# A minibinder for a Zobellviridae gamma-glutamylcyclotransferase

The starting design is a 91-residue helical minibinder that lies against a gamma-glutamylcyclotransferase from an unclassified member of the Zobellviridae, possibly one domain of a larger protein.

Target sequence: MHKLIAVYGSLREGLHNHCVLNGAEKVGNTIIKGWDMFSLGGFPYVLKGEGDVVIEVYKVDNSDTLEDLDCLEGYPTFYDRVDDLDTEFGKASMYFMHNHYTVGNPAVESGDWFDYTTNGGR

Starting binder: SPEKVTIEDVLKAAEKVREFIDEETKEAIKKILKNPSQKELSILYDILVQIDVMAKEFPGLFSKEEYKEIAREKVLFLKKRNEKRLKEEAN

Predicted starting complex, target first:
Amino acid sequence: MHKLIAVYGSLREGLHNHCVLNGAEKVGNTIIKGWDMFSLGGFPYVLKGEGDVVIEVYKVDNSDTLEDLDCLEGYPTFYDRVDDLDTEFGKASMYFMHNHYTVGNPAVESGDWFDYTTNGGR
Amino acid sequence: SPEKVTIEDVLKAAEKVREFIDEETKEAIKKILKNPSQKELSILYDILVQIDVMAKEFPGLFSKEEYKEIAREKVLFLKKRNEKRLKEEAN
């Protein structure tokens, strides 16, 4: 049994938390619609909105890895999780923040955290 | 964040949030840092950075005591994972 995990932030390939996925199979990259990304400096968050977000999708079949992901993301305290995100790869889980965290953080206009962090914060 | 988190990175992050680190949490951090994996260092670092960032960017989200409880729960979870890994490696 496995769960598809959509990641948009520090868990992405090449970023520092990728190791927490514990070698899970990357299914692919895609863009999801209906989400806006914002920066907290060292990591992003997404809210439901009208933008696009670049994600990577991983197949996680290890319960310890799922528990480590919840710990890393602070679920359910800091981040919440949607478990029925439609992707071209199937239904996936994704961590997001609720709208009551609206404090005017900088938008990541591209929705691409890897590009944002490697290209100077645009 | 650095490509590889070091013990010194974790200690610096812990200092920034020392007001949210009760004695039990402090002892758990010390225990993890005796024999950490790279994954454990990364998670521990991010727990501490998340507390720092959330308290600064969302000051009304949780009380100080709630942040302490969150830190303790997350660090104690990681300590249990560290202990489990070390037992498995000793087989």
């Amino acid at each position: 049994m496995h769960k598809l995990i959509a990641v948009y932030g520090s868990l992405r390939e090449g970023l520092h938390n990728h190791c927490v996925l514990n070698g899970a199979e990357k299914v692919g990259n895609t863009i999801i619609k209906g989400w806006d990304m914002f920066s907290l400096g060292g990591f992003p968050y997404v809210l439901k909105g009208e933008g696009d977000v670049v994600i990577e999708v991983y197949k996680v079949d290890n319960s310890d890895t799922l528990e480590d992901l919840d710990c890393l993301e602070g679920y359910p305290t800091f981040y919440d999780r949607v478990d029925d995100l439609d992707t071209e790869f199937g239904k996936a889980s994704m961590y997001f923040m609720h709208n009551h965290y609206t404090v005017g953080n900088p938008a990541v206009e591209s929705g691409d955290w890897f590009d944002y962090t490697t290209n100077g914060g645009r | 964040s650095p490509e590889k988190v070091t013990i010194e990175d974790v200690l610096k992050a812990a200092e920034k949030v020392r007001e949210f680190i009760d004695e039990e949490t402090k002892e758990a951090i010390k225990k993890i840092l005796k024999n950490p994996s790279q994954k454990e260092l990364s998670i521990l670092y991010d727990i501490l950075v998340q507390i720092d960032v959330m308290a600064k960017e969302f000051p009304g989200l949780f009380s100080k005591e709630e942040y302490k409880e969150i830190a303790r729960e997350k660090v104690l979870f990681l300590k249990k994972r560290n202990e489990k890994r070390l037992k498995e490696e000793a087989n």

The binder uses helix 3, helix 4 and the loop between them. At one end, its K39, R81 and K84 form salt bridges with D64 and D68 on an acidic target helix, while its D46 hydrogen bonds to target H16 and N17. In the middle, binder Q50, I51, M54, F62, Y67 and I70 gather around target F78. At the other end, binder F58 and L61 rest against target Y101.

All structures here are computed, and every verdict on binding is a prediction from a modeled interface, not a measurement. Each trial edits the current lead, the best design so far, and is compared with it.

## Helices 3 and 4

In trial 1, F77->Y with R81->H is likely a major setback. In the lead, binder F77 lies against target E67 and C71, and binder R81 forms salt bridges with target D64 and D68. The variant cannot be placed reliably on the target. Histidine is shorter than arginine and mostly uncharged, so lost charge pairing is a plausible cause, although the two edits cannot be separated.

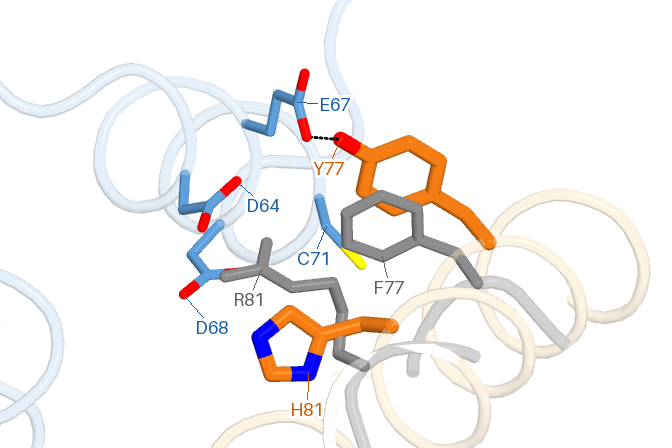
Binder edits F77->Y and R81->H beside target D64, E67, D68 and C71, with old side chains in gray, new ones in orange and target residues in blue. Here and below, any dashes link polar atoms that lie close in one sampled model; the text counts only contacts that most of the models share.

The trial 2 variant, Q50->T with R81->N, is predicted to bind far more weakly than the current lead. Binder Q50 normally touches target F43 and F78 and hydrogen bonds to the backbone of target L72. Again, no dependable complex emerges. Threonine shortens a central side chain and asparagine removes a positive charge, and either could be responsible.

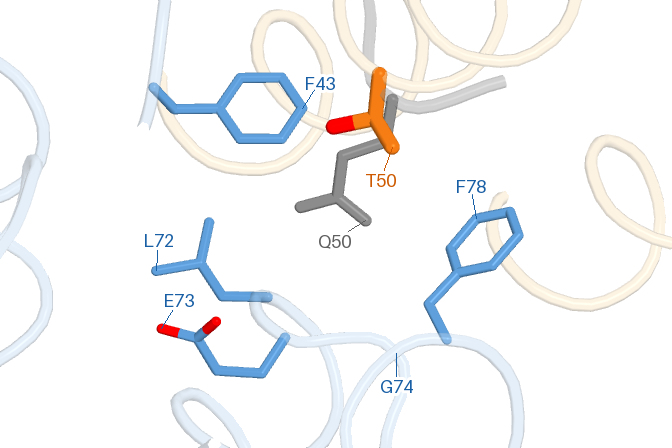
Binder Q50->T near target F43, L72 and F78.

Introduced into the current lead in trial 3, S42->Q produces a large predicted loss in binding. Binder S42 only grazes target H16, N17 and C19, yet with glutamine the binder's placement becomes uncertain. There may be too little room for a longer side chain, though no contacts are available to confirm this.

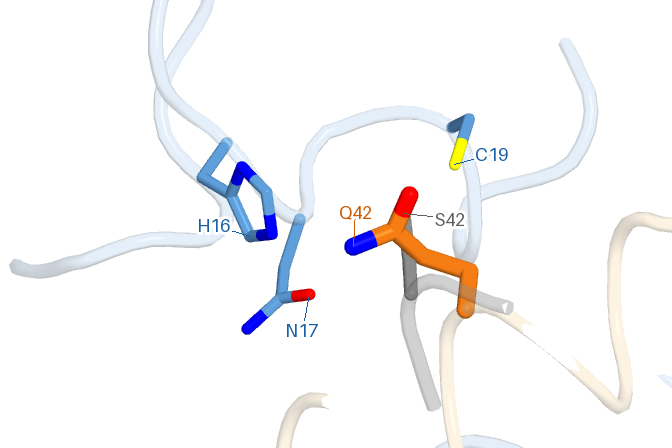
Binder S42->Q beside target H16, N17 and C19.

## The connecting loop and its neighbors

When L61->E is modeled in trial 4, the complex is stabilized. Leucine in this binder loop simply rests against target Y101. Glutamate keeps that contact and adds a hydrogen bond to the same residue, suggesting that a polar tip suits this edge of the site. Elsewhere, binder I43 gains contact with target C71, and binder F62 loses contact with target F78. The current lead now carries E61.

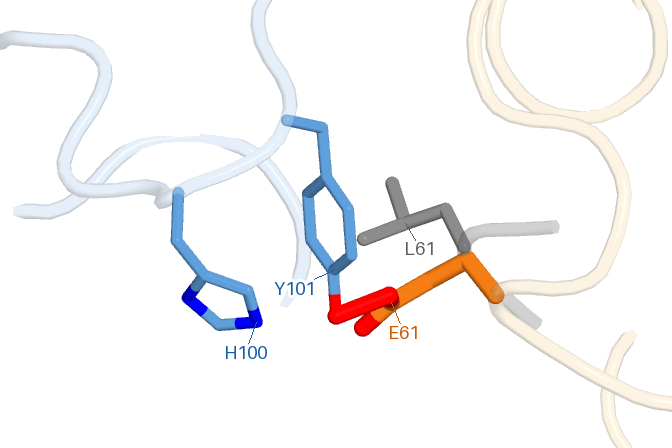
Binder L61->E beside target H100 and Y101.

In trial 5, Y45->V with E57->F is likely a step backward. Binder Y45 brushes target H16, whereas valine makes no lasting contact. Binder E57 lies only loosely against target L40 and N105 in this lead, and phenylalanine merely skims N105. Binder F62 regains target F78, but binder K39 and I43 lose packing against target V20, D68 and C71. Neither new side chain finds a hydrophobic partner, and the loss cannot be assigned to one alone.

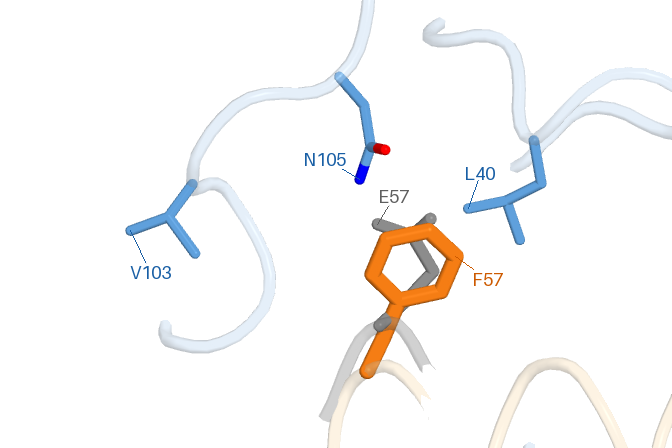
Binder E57->F near target L40, V103 and N105.

Set against the current lead, the F58->Y variant of trial 6 is a weaker binder in the model. Binder F58 contacts target Y101, while tyrosine also reaches target M97 and V103, and binder F62 again meets target F78. These added contacts do not explain the loss. One possibility is that the hydroxyl, which finds no hydrogen bond to the target here, gives up water without compensation.

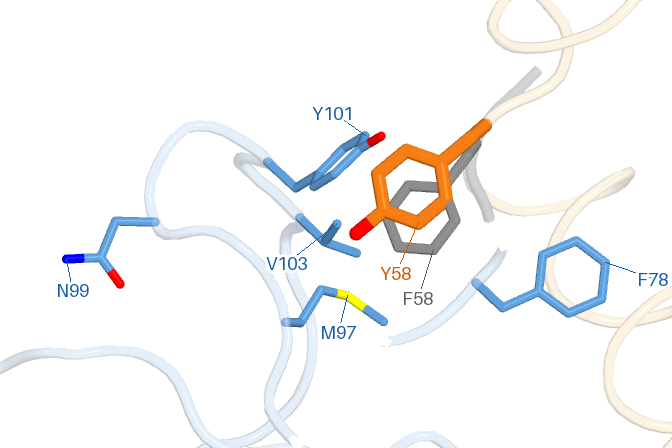
Binder F58->Y among target M97, Y101 and V103.

## The middle of helix 3 and the N terminus

In trial 7, placing Q50->Y in the current lead lowers predicted binding. Binder Q50 touches target F78 and hydrogen bonds to the backbone of target L72. Tyrosine gives up that bond, makes one to target E73, and lies against target F43, E73, F78 and Y79. The wider contact does not pay off, perhaps because a large, rigid ring fits poorly among the target's own rings.

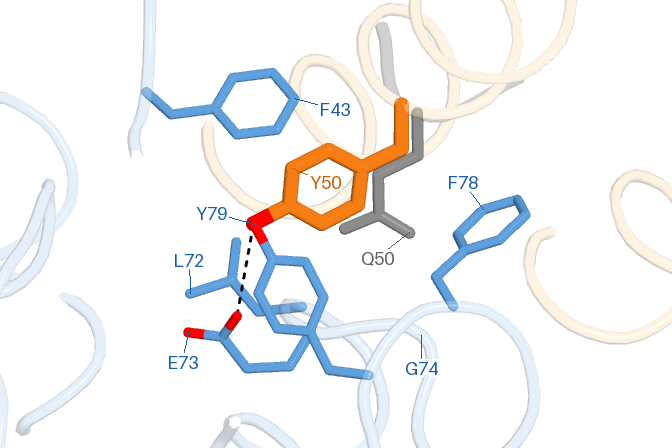
Binder Q50->Y among target F43, L72, E73, F78 and Y79.

When P2->V is modeled in trial 8, the stability of the complex is essentially unaffected. Proline near the binder's N terminus brushes target H16, and valine settles against target G14 and H16. Such peripheral contact appears to count for little, and the lead keeps P2.

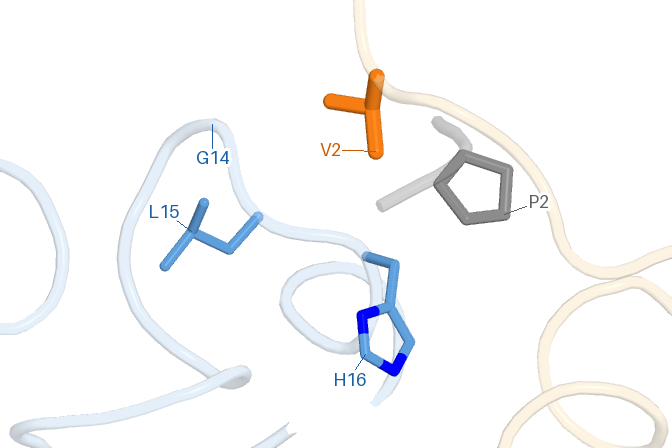
Binder P2->V near target G14, L15 and H16, with the old binder laid onto the new pose.

In trial 9, Q50->L is likely a major improvement. The binder loses its hydrogen bond to the backbone of target L72, but leucine nestles among target F43, F78 and Y79. Binder S42 also gains a hydrogen bond to target N17, and binder F62 recovers target F78. Since tyrosine reaches the same rings and fares worse than glutamine, the pocket seems to prefer a medium-sized, fully nonpolar side chain. L50 joins E61 in the current lead.

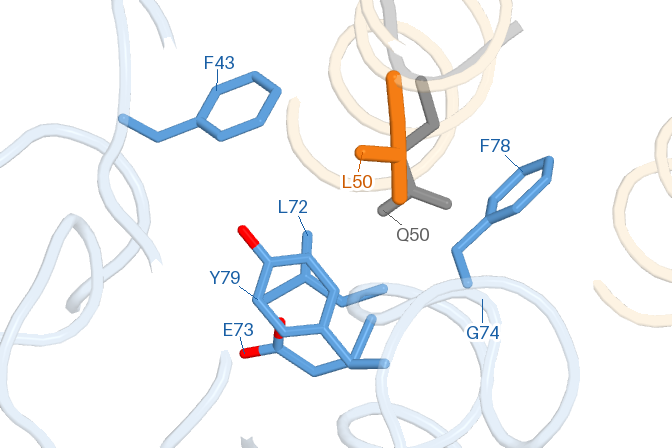
Binder Q50->L among target F43, L72, F78 and Y79.

## From the aromatic patch to the acidic helix

The I70->Y variant of trial 10 is expected to bind more weakly than the current lead. Binder I70, on helix 4, sits against target T77 and F78, and tyrosine extends this contact to target G74. However, binder S42 and D46 lose their hydrogen bonds to target H16, and binder I51 loses target F78. The large ring may nudge helix 3 out of position.

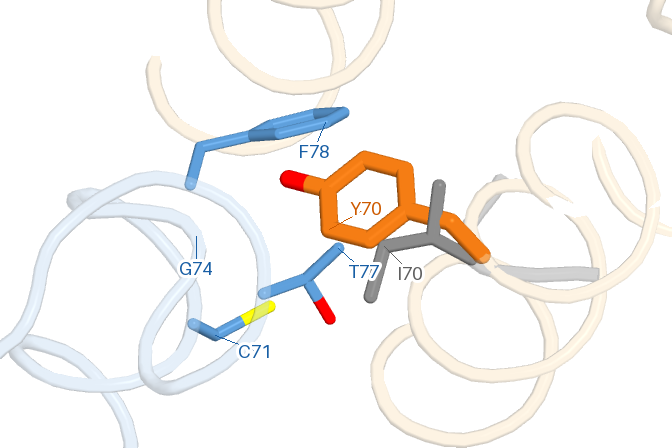
Binder I70->Y beside target G74, T77 and F78.

Introduced together in trial 11, I43->L and E61->L produce a steep drop in predicted binding. Leucine at binder position 43 keeps target V20, D68 and L72 but loses C71, which binder L78 now touches. Leucine at position 61 still meets target Y101 but cannot make the hydrogen bond that E61 forms with target H100 in this lead. Undoing the edit from trial 4 probably contributes, though each edit's share is unknown.

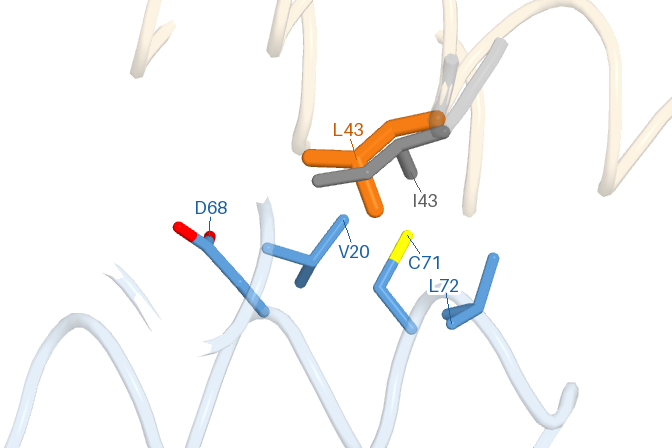
Binder I43->L beside target V20, D68, C71 and L72.

When K39->E is modeled in trial 12, the complex is severely destabilized. Binder K39 lies along target V20 and forms a salt bridge with target D68. With glutamate, the model finds no trustworthy arrangement of the two proteins. The reversal presumably replaces attraction to the acidic helix with repulsion.

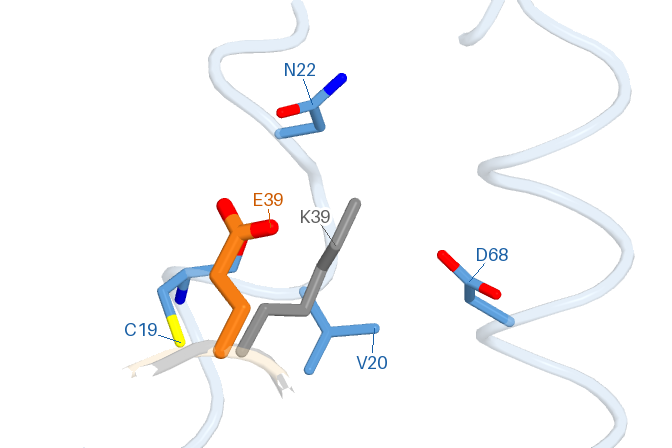
Binder K39->E near target V20 and D68, with the variant laid onto the earlier design's pose.

In trial 13, R81->Y is likely a serious setback. Binder R81 forms salt bridges with target D64, E67 and D68, whereas tyrosine only grazes D68. Far away, binder E57 also loses its contacts with target L40 and N105. This edit isolates position 81, as trials 1 and 2 do not, and suggests that bulk cannot substitute for a long, positively charged side chain.

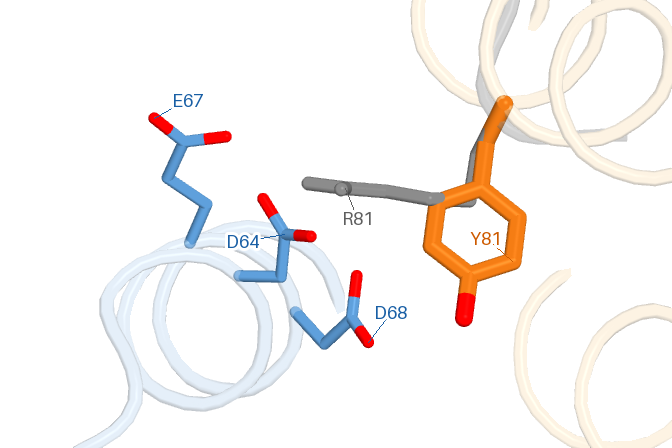
Binder R81->Y facing target D64, E67 and D68.

## The polar flanks and the loop

The trial 14 variant, D46->S with E57->Q, is a far stronger predicted binder than the current lead. Serine at binder position 46 keeps the hydrogen bond to target N17 and the contact with target L72, but drops the bond to target H16. Glutamine at position 57 keeps the hydrogen bond to target N105 but loses contact with target L40. Binder S42 also lets go of target N17.

Fewer contacts do not explain a gain. Both edits remove a negative charge, however, which may reduce repulsion from an acidic target or the cost of burying a carboxylate. Neither can be credited alone, and both enter the current lead.

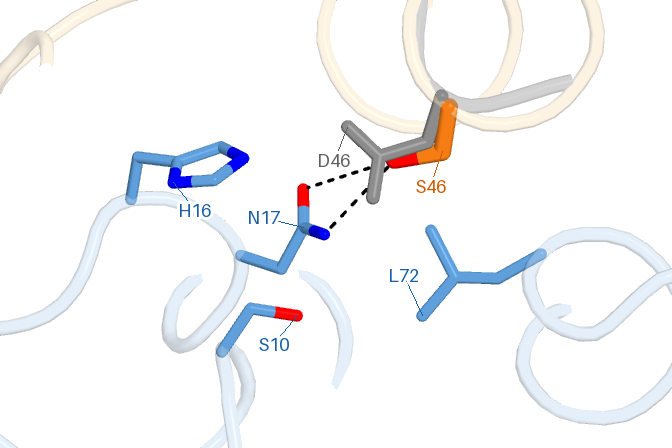
Binder D46->S beside target H16, N17 and L72.

Introduced into this new lead in trial 15, F58->Y produces no net change in predicted binding. Binder F58 touches target L40 and Y101. Tyrosine keeps Y101, loses L40, and hydrogen bonds to target Y45, N105 and the backbone of Y101, while binder L50 gains target E73. Unlike in trial 6, the hydroxyl has partners, which may be why it now breaks even. The lead keeps F58.

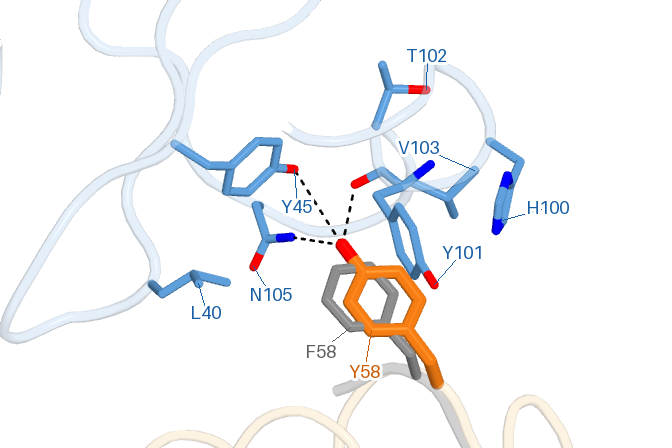
Binder F58->Y among target L40, Y45, Y101 and N105.

When F62->V and Y67->V are modeled together in trial 16, the complex is destabilized. Binder F62 covers target T77 and F78, and binder Y67 also meets F78. Valine at 62 reaches only T77, and valine at 67 has no persistent target contact. Binder L50 gains target E73, but the two shorter side chains together probably leave F78 too exposed.

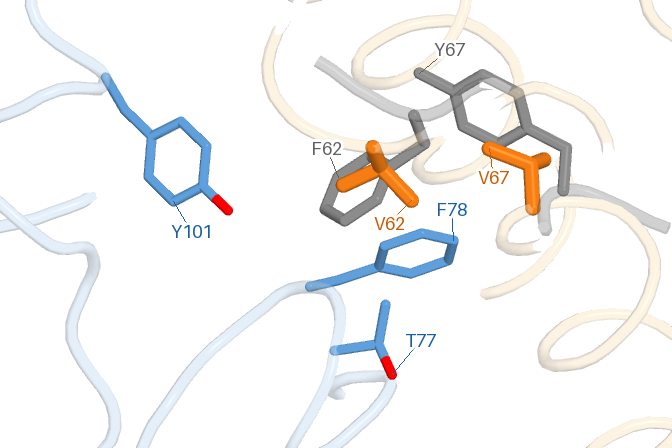
Binder F62->V and Y67->V near target T77, F78 and Y101.

## Helices 3 and 4 along the target's helix and loop

In trial 17, I70->H is likely a wash. Histidine keeps the binder's contacts with target T77 and F78, adds target G74 and hydrogen bonds to T77, while binder I47 gains target C71. This ring is smaller than the tyrosine of trial 10 and may fit more easily, with its hydrogen bond offsetting the cost of burying a polar group. I70 stays in the lead.

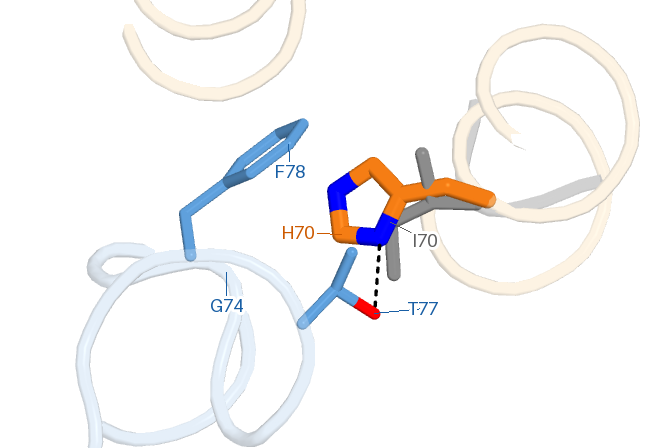
Binder I70->H beside target G74, T77 and F78.

Set against the current lead, the trial 18 variant, L50->E with Q57->L, is expected to bind much more weakly. Glutamate at binder position 50 keeps target F43 and F78 but loses Y79. Leucine at 57 loses the hydrogen bond to target N105 and only skims L40, V103 and N105. Binder K74 trades its contact with target G74 for a hydrogen bond to the backbone of target C71, while binder M54 loses target Y101 and binder E61 loses target H100. A charge in the aromatic pocket is a plausible cause, but it is not tested alone.

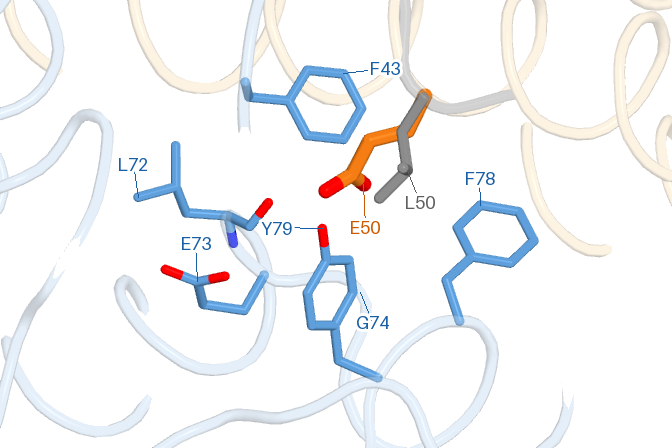
Binder L50->E among target F43, E73, F78 and Y79.

In trial 19, introducing R81->P produces a large loss in computed binding. The binder's salt bridges from this position to target D64, E67 and D68 vanish, and proline makes no sustained contact. Binder K84 also loses its bridge to target D64, and binder F58 loses target L40. Gains at binder K39, S42 and L50 do not compensate. Besides removing the charge, proline may distort helix 4.

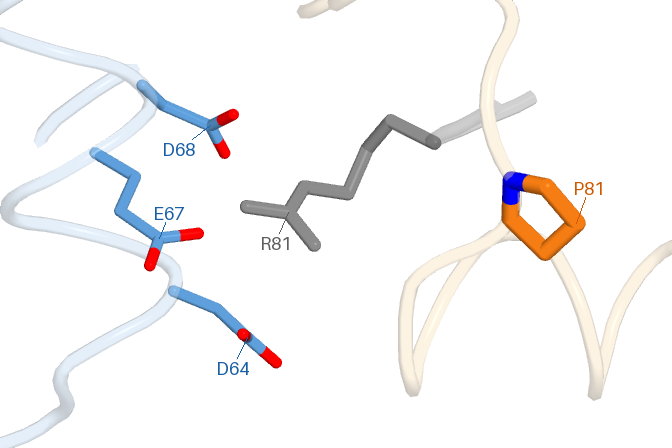
Binder R81->P facing target D64, E67 and D68.

## The whole interface

The best design is the lead from trial 14, carrying D46->S, Q50->L, E57->Q and L61->E. Its interface is modeled with confidence, and it is predicted to bind far better than the starting design.

Final binder: SPEKVTIEDVLKAAEKVREFIDEETKEAIKKILKNPSQKELSILYSILVLIDVMAKQFPGEFSKEEYKEIAREKVLFLKKRNEKRLKEEAN

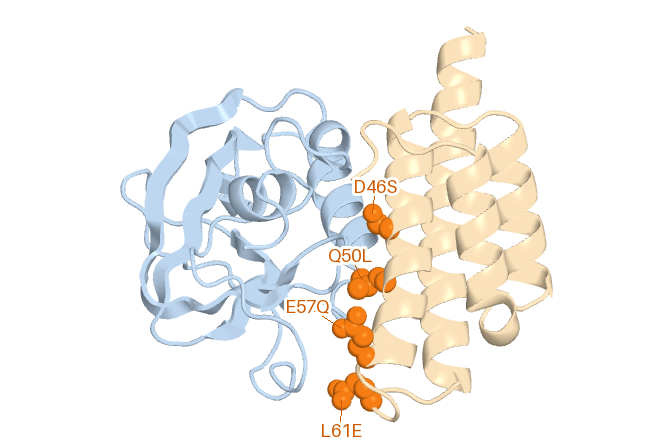
The whole final complex, with the target in pale blue, the binder in pale orange and side chains that differ from the start as orange spheres.

The predictions favor positive charge opposite the target's acidic helix. Binder K39 and R81, supported by K84, pair with target D64, E67 and D68, and every variant that replaces K39 or R81 fares far worse.

At the center, they favor a nonpolar side chain of moderate size, leucine, at binder position 50 among target F43, F78 and Y79. Binder I51, M54, F62, Y67 and I70 complete the cover over target F78. Tyrosine at 50 or 70 is best avoided, as is shrinking 62 and 67 together. Histidine at 70 is tolerated, and tyrosine at 58 at best matches phenylalanine.

On the flanks, the models favor a small serine at binder position 42 and, as a pair, neutral hydrogen-bonding residues at 46 and 57, facing target N17 and N105. Negative charge does have a place at binder position 61, where glutamate reaches target H100 and Y101. Throughout, predicted binding depends more on matching size and charge to each patch than on adding contacts.